Q: The target is the archaeal thiamine biosynthesis protein ThiS: MVLVRRIGSQESQKYELSEGARIIDLLEKTEFNTETVVVRQNGKIVPEEEQLEDGDELELIPVVSGG

The starting binder is a nanobody: QVQLQESGGGLVQPGGSLRLSCTASESLSSLVFVGWYRQISGKERELVARIWIPIDRLDYSDSVKGRFTITRDNTKNTVYLQMNSLKRGDTAVYYCNALKVEEDSYDQIWGQGTQVTVSS

Backbone model:
């Protein structure tokens, strides 16, 4: 289980994940993707290939990217 | 607030080279990424190249791989885009772009853009 929130928000959502899930797999369950968000995992900016672990806290930082 | 100052654009013949510079008003180490987007006339803005500072990763669009090289000089707070083997299709306005992230806020910064024209 991981907690996900938008940066600056007090509201978090819980996500259940399969063993070996990565950040990109989590993002597919959200309205975001790697082109529209930067992820901070436990306070550290990480790439979307990073593996998730039980108890992780993720912050989503929405960014504008070109089309 | 971080400010970005761009330079290096201009007119060049096909096959030529240009080097773009983007200088940040503060240390690059305080940024998440710095890079370049471009807008070709009649198209949407697209990523060209980007350096991810904390994870030391480079992103290049497929259209520029092998021809463009992004580098940085931390002592000058500057990111460079070396553009070689330029084609007419590279004609665009090139924008420097950076992301700064704080504890509870973020700021995505854009330069004013510099024109690159590839024409004989």
């Amino acid at each position: 289980m991981v907690l996900v929130r938008r940066i600056g928000s007090q509201e978090s959502q819980k996500y259940e994940l399969s063993e070996g899930a990565r950040i990109i797999d989590l993002l597919e369950k959200t309205e975001f993707n790697t082109e529209t968000v930067v992820v901070r995992q436990n306070g550290k900016i990480v790439p979307e290939e990073e593996q998730l672990e039980d108890g992780d806290e993720l912050e989503l930082i929405p960014v504008v990217s070109g089309g | 607030q971080v400010q970005l100052q761009e330079s290096g654009g201009g007119l060049v013949q096909p096959g030529g080279s240009l080097r773009l510079s983007c200088t940040a008003s503060e240390s690059l180490s305080s940024l998440v990424f710095v890079g370049w987007y471009r807008q070709i006339s009649g198209k949407e803005r697209e990523l060209v190249a980007r350096i991810w500072i904390p994870i030391d990763r480079l992103d290049y669009s497929d259209s520029v791989k092998g021809r463009f090289t992004i580098t940085r000089d931390n002592t000058k707070n500057t990111v460079y885009l070396q553009m070689n083997s330029l084609k007419r299709g590279d004609t665009a306005v090139y924008y420097c772009n950076a992301l700064k992230v704080e504890e509870d806020s973020y700021d995505q910064i854009w330069g004013q853009g510099t024109q690159v024209t590839v024409s004989s």

Where do they meet?

A: The site spans the target's strands and loops, with hydrophobic residues at Val38, Ile45 to Pro47 and Ile61 to Val64, and charges including Arg5, Arg40, Glu48 and Glu49. All three binder CDR loops and some framework residues touch it. Numbering is sequential along each chain, not an antibody scheme. Nothing here is measured; all structures and outcomes are model predictions.

Q: What comes of mutating the binder's aspartate 104 to glutamine and tyrosine 106 to isoleucine, in CDR3?

A: The pair underperforms the starting design in silico. Originally, Asp104 forms a salt bridge with target Arg5, and Tyr106 lies against target Ile7, Ile61 and Pro62. The mutant cannot be placed reliably, and neither mutation can be blamed individually.

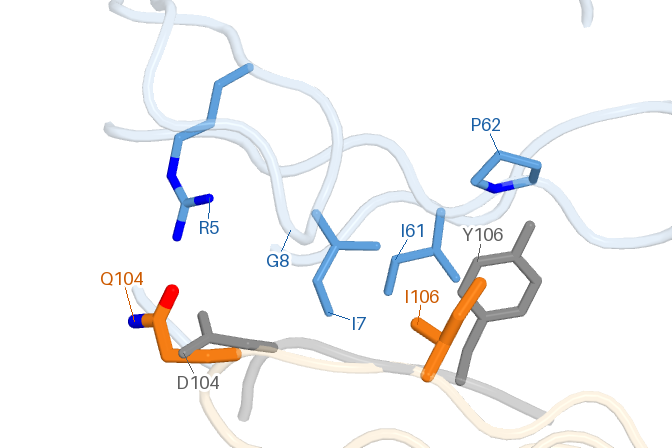
Aspartate 104 to glutamine and tyrosine 106 to isoleucine, with old side chains gray, new ones orange, and target residues including Arg5, Ile7 and Ile61 blue. Only one of the repeated predictions is pictured each time, with dashes for its possible hydrogen bonds; a bond that most other predictions lack is treated as absent in the text.

Q: And tyrosine 106 to leucine alone?

A: It also ranks worse, with no dependable pose. Leucine may be unable to span the hydrophobic patch that the ring covers.

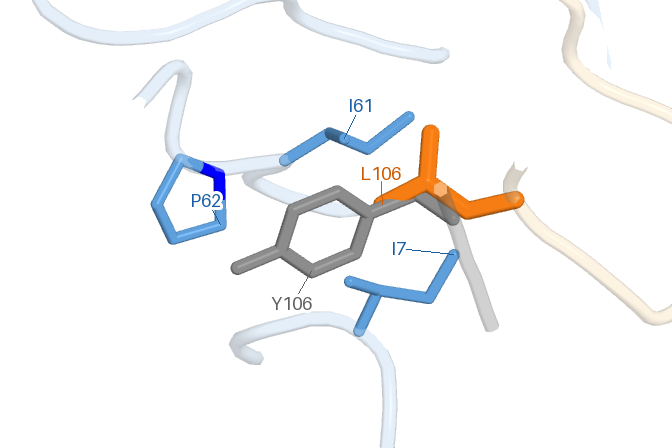
Tyrosine 106 to leucine, beside target Ile7, Ile61 and Pro62.

Q: What about serine 29 to aspartate, in CDR1?

A: The ranking hardly moves. Neither side chain keeps steady contact with the target, so the starting design remains the current lead.

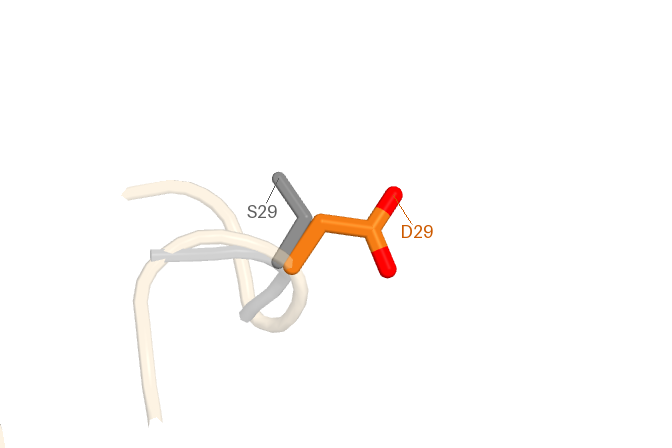
Serine 29 to aspartate, with no target residue near enough to draw.

Q: How does leucine 99 to alanine, in CDR3, fare?

A: It ranks far worse. Leu99 rests against target Val38 and Val63, and the mutant has no reliable pose. A methyl group probably leaves too much of that space empty.

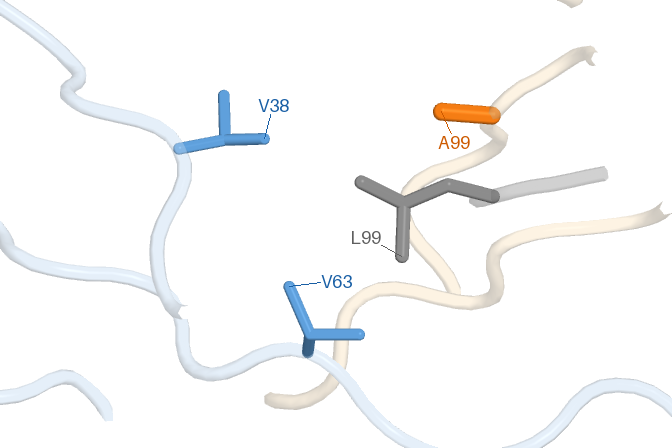
Leucine 99 to alanine, beside target Val38 and Val63.

Q: What does tyrosine 106 to lysine do?

A: It ranks about level and is not kept. Lys106 loses target Ile7, but still touches Ile61 and hydrogen-bonds to the Pro62 backbone, while binder Pro54 gains target Ile45. A long chain with a polar tip may replace tyrosine better than leucine can.

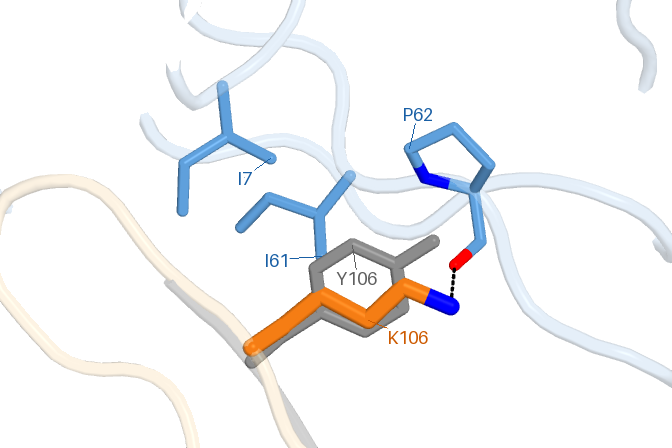
Tyrosine 106 to lysine, beside target Ile7, Ile61 and Pro62.

Q: And phenylalanine 33 to tyrosine, in CDR1?

A: This outperforms the start in silico and becomes the current lead. Phe33 only grazes target Val38, whereas Tyr33 meets target Val63 and hydrogen-bonds to the Val64 backbone, presumably through its hydroxyl. In the binder's framework, Tyr37 shifts from target Ser65 to Val64, and Leu47 gains a backbone hydrogen bond with target Gly66. Binder Leu99 leaves target Val38 and Val63 and sits against Ile61, so the benefit may lie in the wider rearrangement.

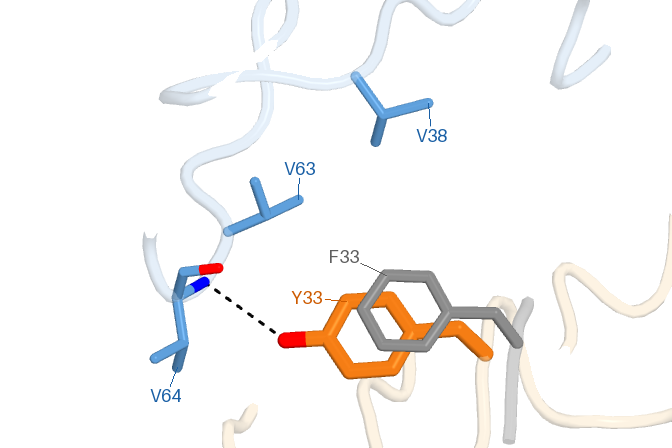
Phenylalanine 33 to tyrosine, beside target Val38, Val63 and Val64.

Q: What about aspartate 104 to glutamate with tyrosine 106 to glutamate?

A: Together they rank worse than the current lead. Glu104 keeps the salt bridge to target Arg5 and adds a hydrogen bond to the Gly8 backbone, but stays near the target's like-charged Glu59. Glu106 loses target Ile7, and binder Trp52 loses target Val63. A carboxylate may suit the hydrophobic patch poorly, though the trial does not separate the mutations.

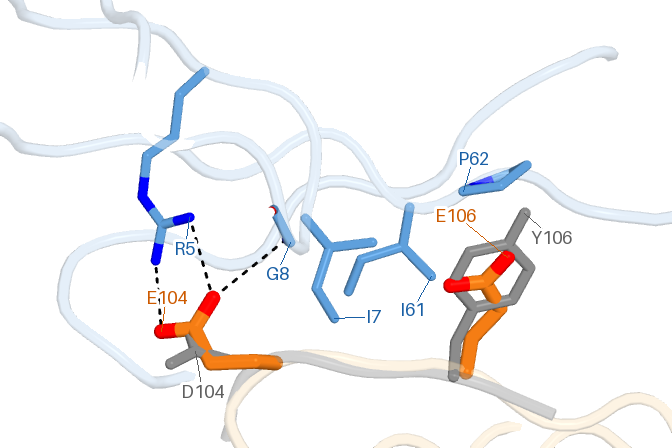
Aspartate 104 and tyrosine 106 each to glutamate, beside target Arg5, Ile7, Gly8, Ile61 and Pro62.

Q: And leucine 99 to methionine with serine 105 to arginine, in CDR3?

A: That design underperforms in silico. Met99 reaches target Val63 as well as Ile61, and Arg105, like serine, only brushes target Ile7. Binder Tyr33 loses its hydrogen bond to target Val64, but the contacts offer no clear cause.

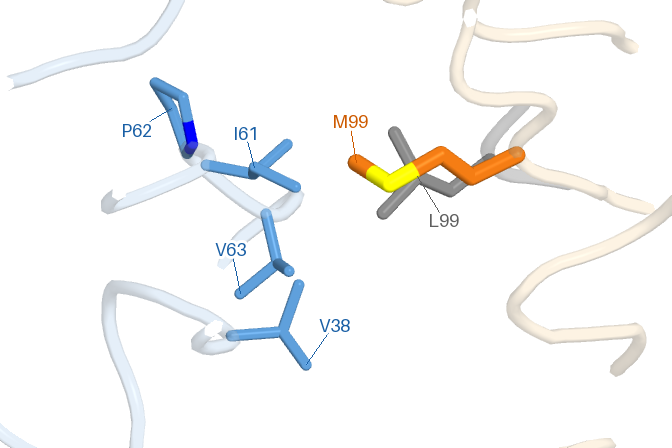
Leucine 99 to methionine, beside target Val38, Ile61, Pro62 and Val63.

Q: How about valine 32 to leucine in CDR1, with tryptophan 52 to tyrosine in CDR2?

A: The result is roughly a tie, and neither is kept. Leu32 touches target Val38 in addition to Ile45, while Tyr52 holds target Val38 but gives up Val63. Binder Ile55 gains target Ile45. These changes may offset each other.

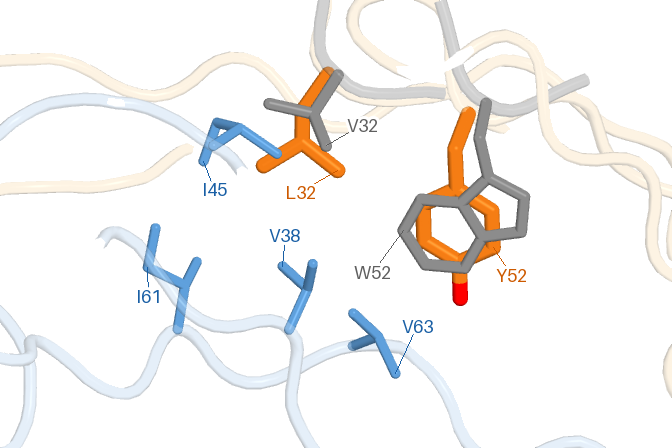
Valine 32 to leucine and tryptophan 52 to tyrosine, beside target Val38, Ile45 and Val63.

Q: What if valine 32 to leucine comes with glutamate 103 to tryptophan, in CDR3?

A: It ranks far worse. In the current lead, Val32 touches target Ile45 and the Glu103 backbone hydrogen-bonds to target Arg40; the mutant has no trustworthy pose. The bulky tryptophan is the likelier cause, since Leu32 is tolerated in the previous pairing, but it is not tested alone.

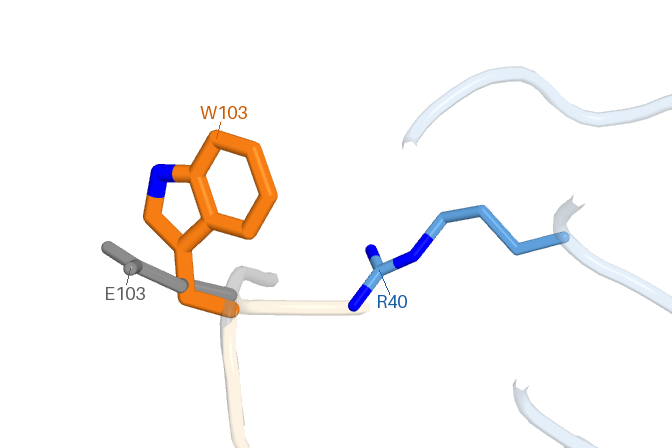
Glutamate 103 to tryptophan, beside target Arg40.

Q: And leucine 99 to glycine?

A: It underperforms by a wide margin in silico. The side chain resting on target Ile61 disappears, and no reliable pose emerges. As with alanine, lost hydrophobic bulk is a plausible reason, and glycine may also loosen the loop.

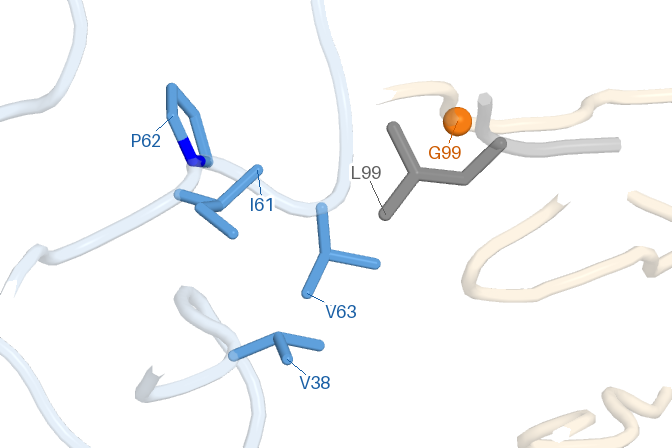
Leucine 99 to glycine, beside target Val38, Ile61, Pro62 and Val63.

Q: What happens with arginine 50 to valine, in CDR2?

A: The design ranks worse. Arg50 hydrogen-bonds to the target's Val64 backbone, which valine's short, nonpolar side chain cannot do. Binder Tyr33 and Trp52 also lose target Val63, and Leu47 loses its bond to target Gly66. Binder Tyr37 and Leu99 recover their starting contacts, apparently without compensating.

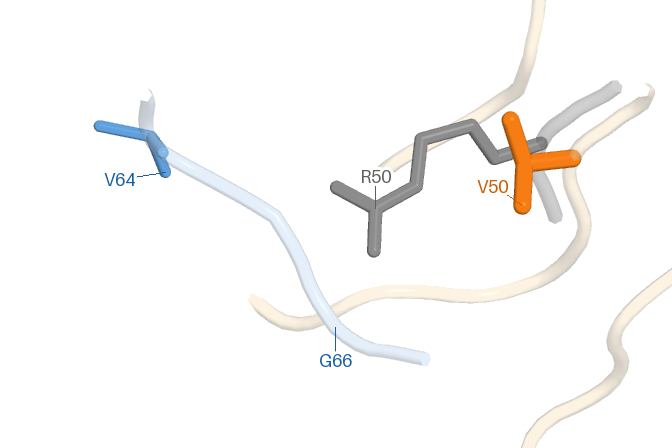
Arginine 50 to valine, beside target Val64 and Gly66.

Q: And glutamate 103 to aspartate?

A: The rank is essentially unchanged, and glutamate stays. The hydrogen bond to target Arg40 survives, probably because it comes from the binder's backbone.

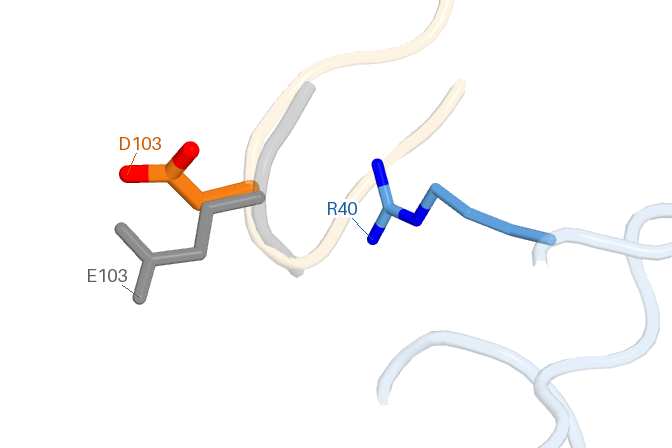
Glutamate 103 to aspartate, beside target Arg40.

Q: What about tryptophan 52 to phenylalanine with isoleucine 55 to phenylalanine, in CDR2?

A: This ranks far better, and both enter the current lead. Phe52 keeps target Val38 and lets go of Val63. Phe55 retains isoleucine's contacts with target Val46 and Pro47 and adds Ile45. The two rings may fit this hydrophobic surface more closely, but neither earns the credit alone.

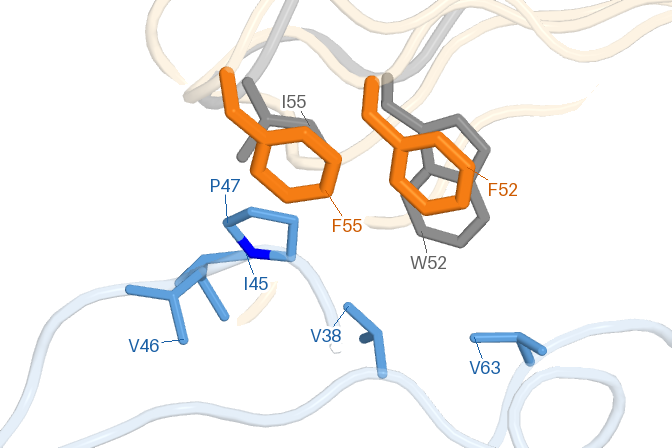
Tryptophan 52 and isoleucine 55 each to phenylalanine, beside target Val38, Ile45, Val46, Pro47 and Val63.

Q: How does asparagine 97 to leucine, at the base of CDR3, fare?

A: It underperforms the current lead in silico. Asn97 just grazes target Val64, and Leu97 makes no lasting contact. Despite new packing elsewhere, binder Tyr33 and Leu47 lose their hydrogen bonds to the target backbone, and Tyr37 no longer packs against target Val64.

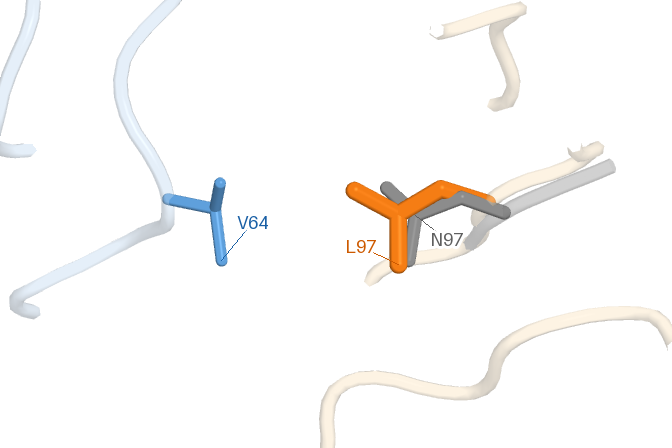
Asparagine 97 to leucine, beside target Val64.

Q: And asparagine 97 to tyrosine?

A: That ranks worse too. Tyr97 does lie against target Val64, and binder Tyr33 and Phe52 gain packing, but the same hydrogen bonds vanish and Phe55 loses target Ile45. Both larger residues may disturb how the target's tail is seated.

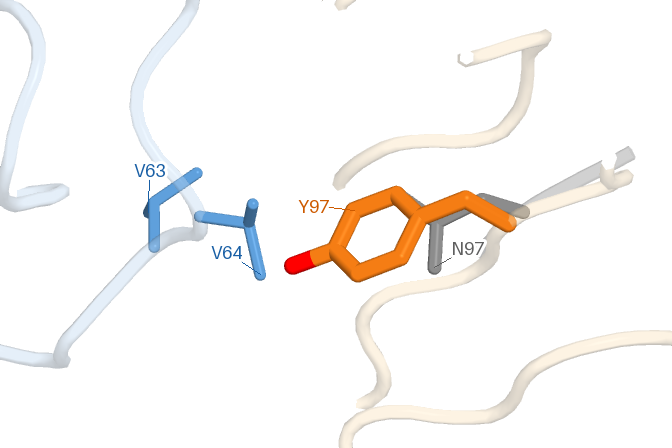
Asparagine 97 to tyrosine, beside target Val63 and Val64.

Q: What does tyrosine 33 to serine do?

A: It outperforms the current lead in silico and is kept. Ser33 has no steady target contact, giving up the packing on Val63 and the bond to Val64, while binder Phe55 gains target Val38. A smaller residue may let CDR2 settle closer, though the contacts explain this only partly. Tyr33's hydrogen bond appears dispensable here.

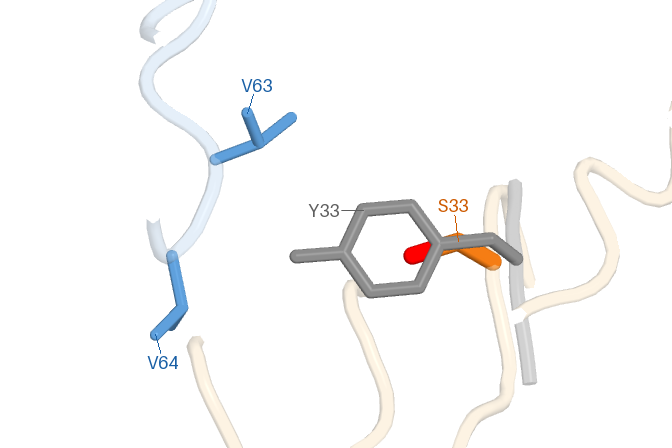
Tyrosine 33 to serine, beside target Val63 and Val64.

Q: Which design is best overall?

A: The one carrying Ser33, Phe52 and Phe55, which ranks far better than the start and has a confidently predicted interface: QVQLQESGGGLVQPGGSLRLSCTASESLSSLVSVGWYRQISGKERELVARIFIPFDRLDYSDSVKGRFTITRDNTKNTVYLQMNSLKRGDTAVYYCNALKVEEDSYDQIWGQGTQVTVSS

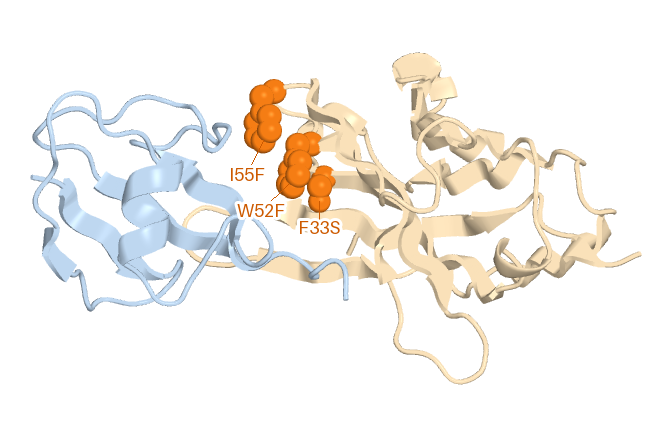
The final complex, with the target pale blue, the binder pale orange and side chains that differ from the start as orange spheres.

Q: What does this target want from a binder?

A: The predictions favor hydrophobic cover over target Val38 and Ile45 to Pro47, supplied by binder Phe52 and Phe55 together, with Val32 and Pro54 alongside. Around target Ile61, they favor binder Leu99, Val101 and a long side chain at 106, where tyrosine and lysine rank alike.

The target's tail offers backbone hydrogen bonds at Pro62, Val64 and Gly66, met by binder Gln108, Tyr37, Arg50 and Leu47. Modelled salt bridges join binder Arg57 to target Glu48 and Glu49, and binder Asp104 to target Arg5, while the binder's backbone at 102 and 103 holds target Arg40.

On the binder, the predictions favor serine over tyrosine at 33 once both phenylalanines are present. They disfavor shrinking Leu99, enlarging Asn97, valine at 50, leucine at 106 and, less certainly, tryptophan at 103.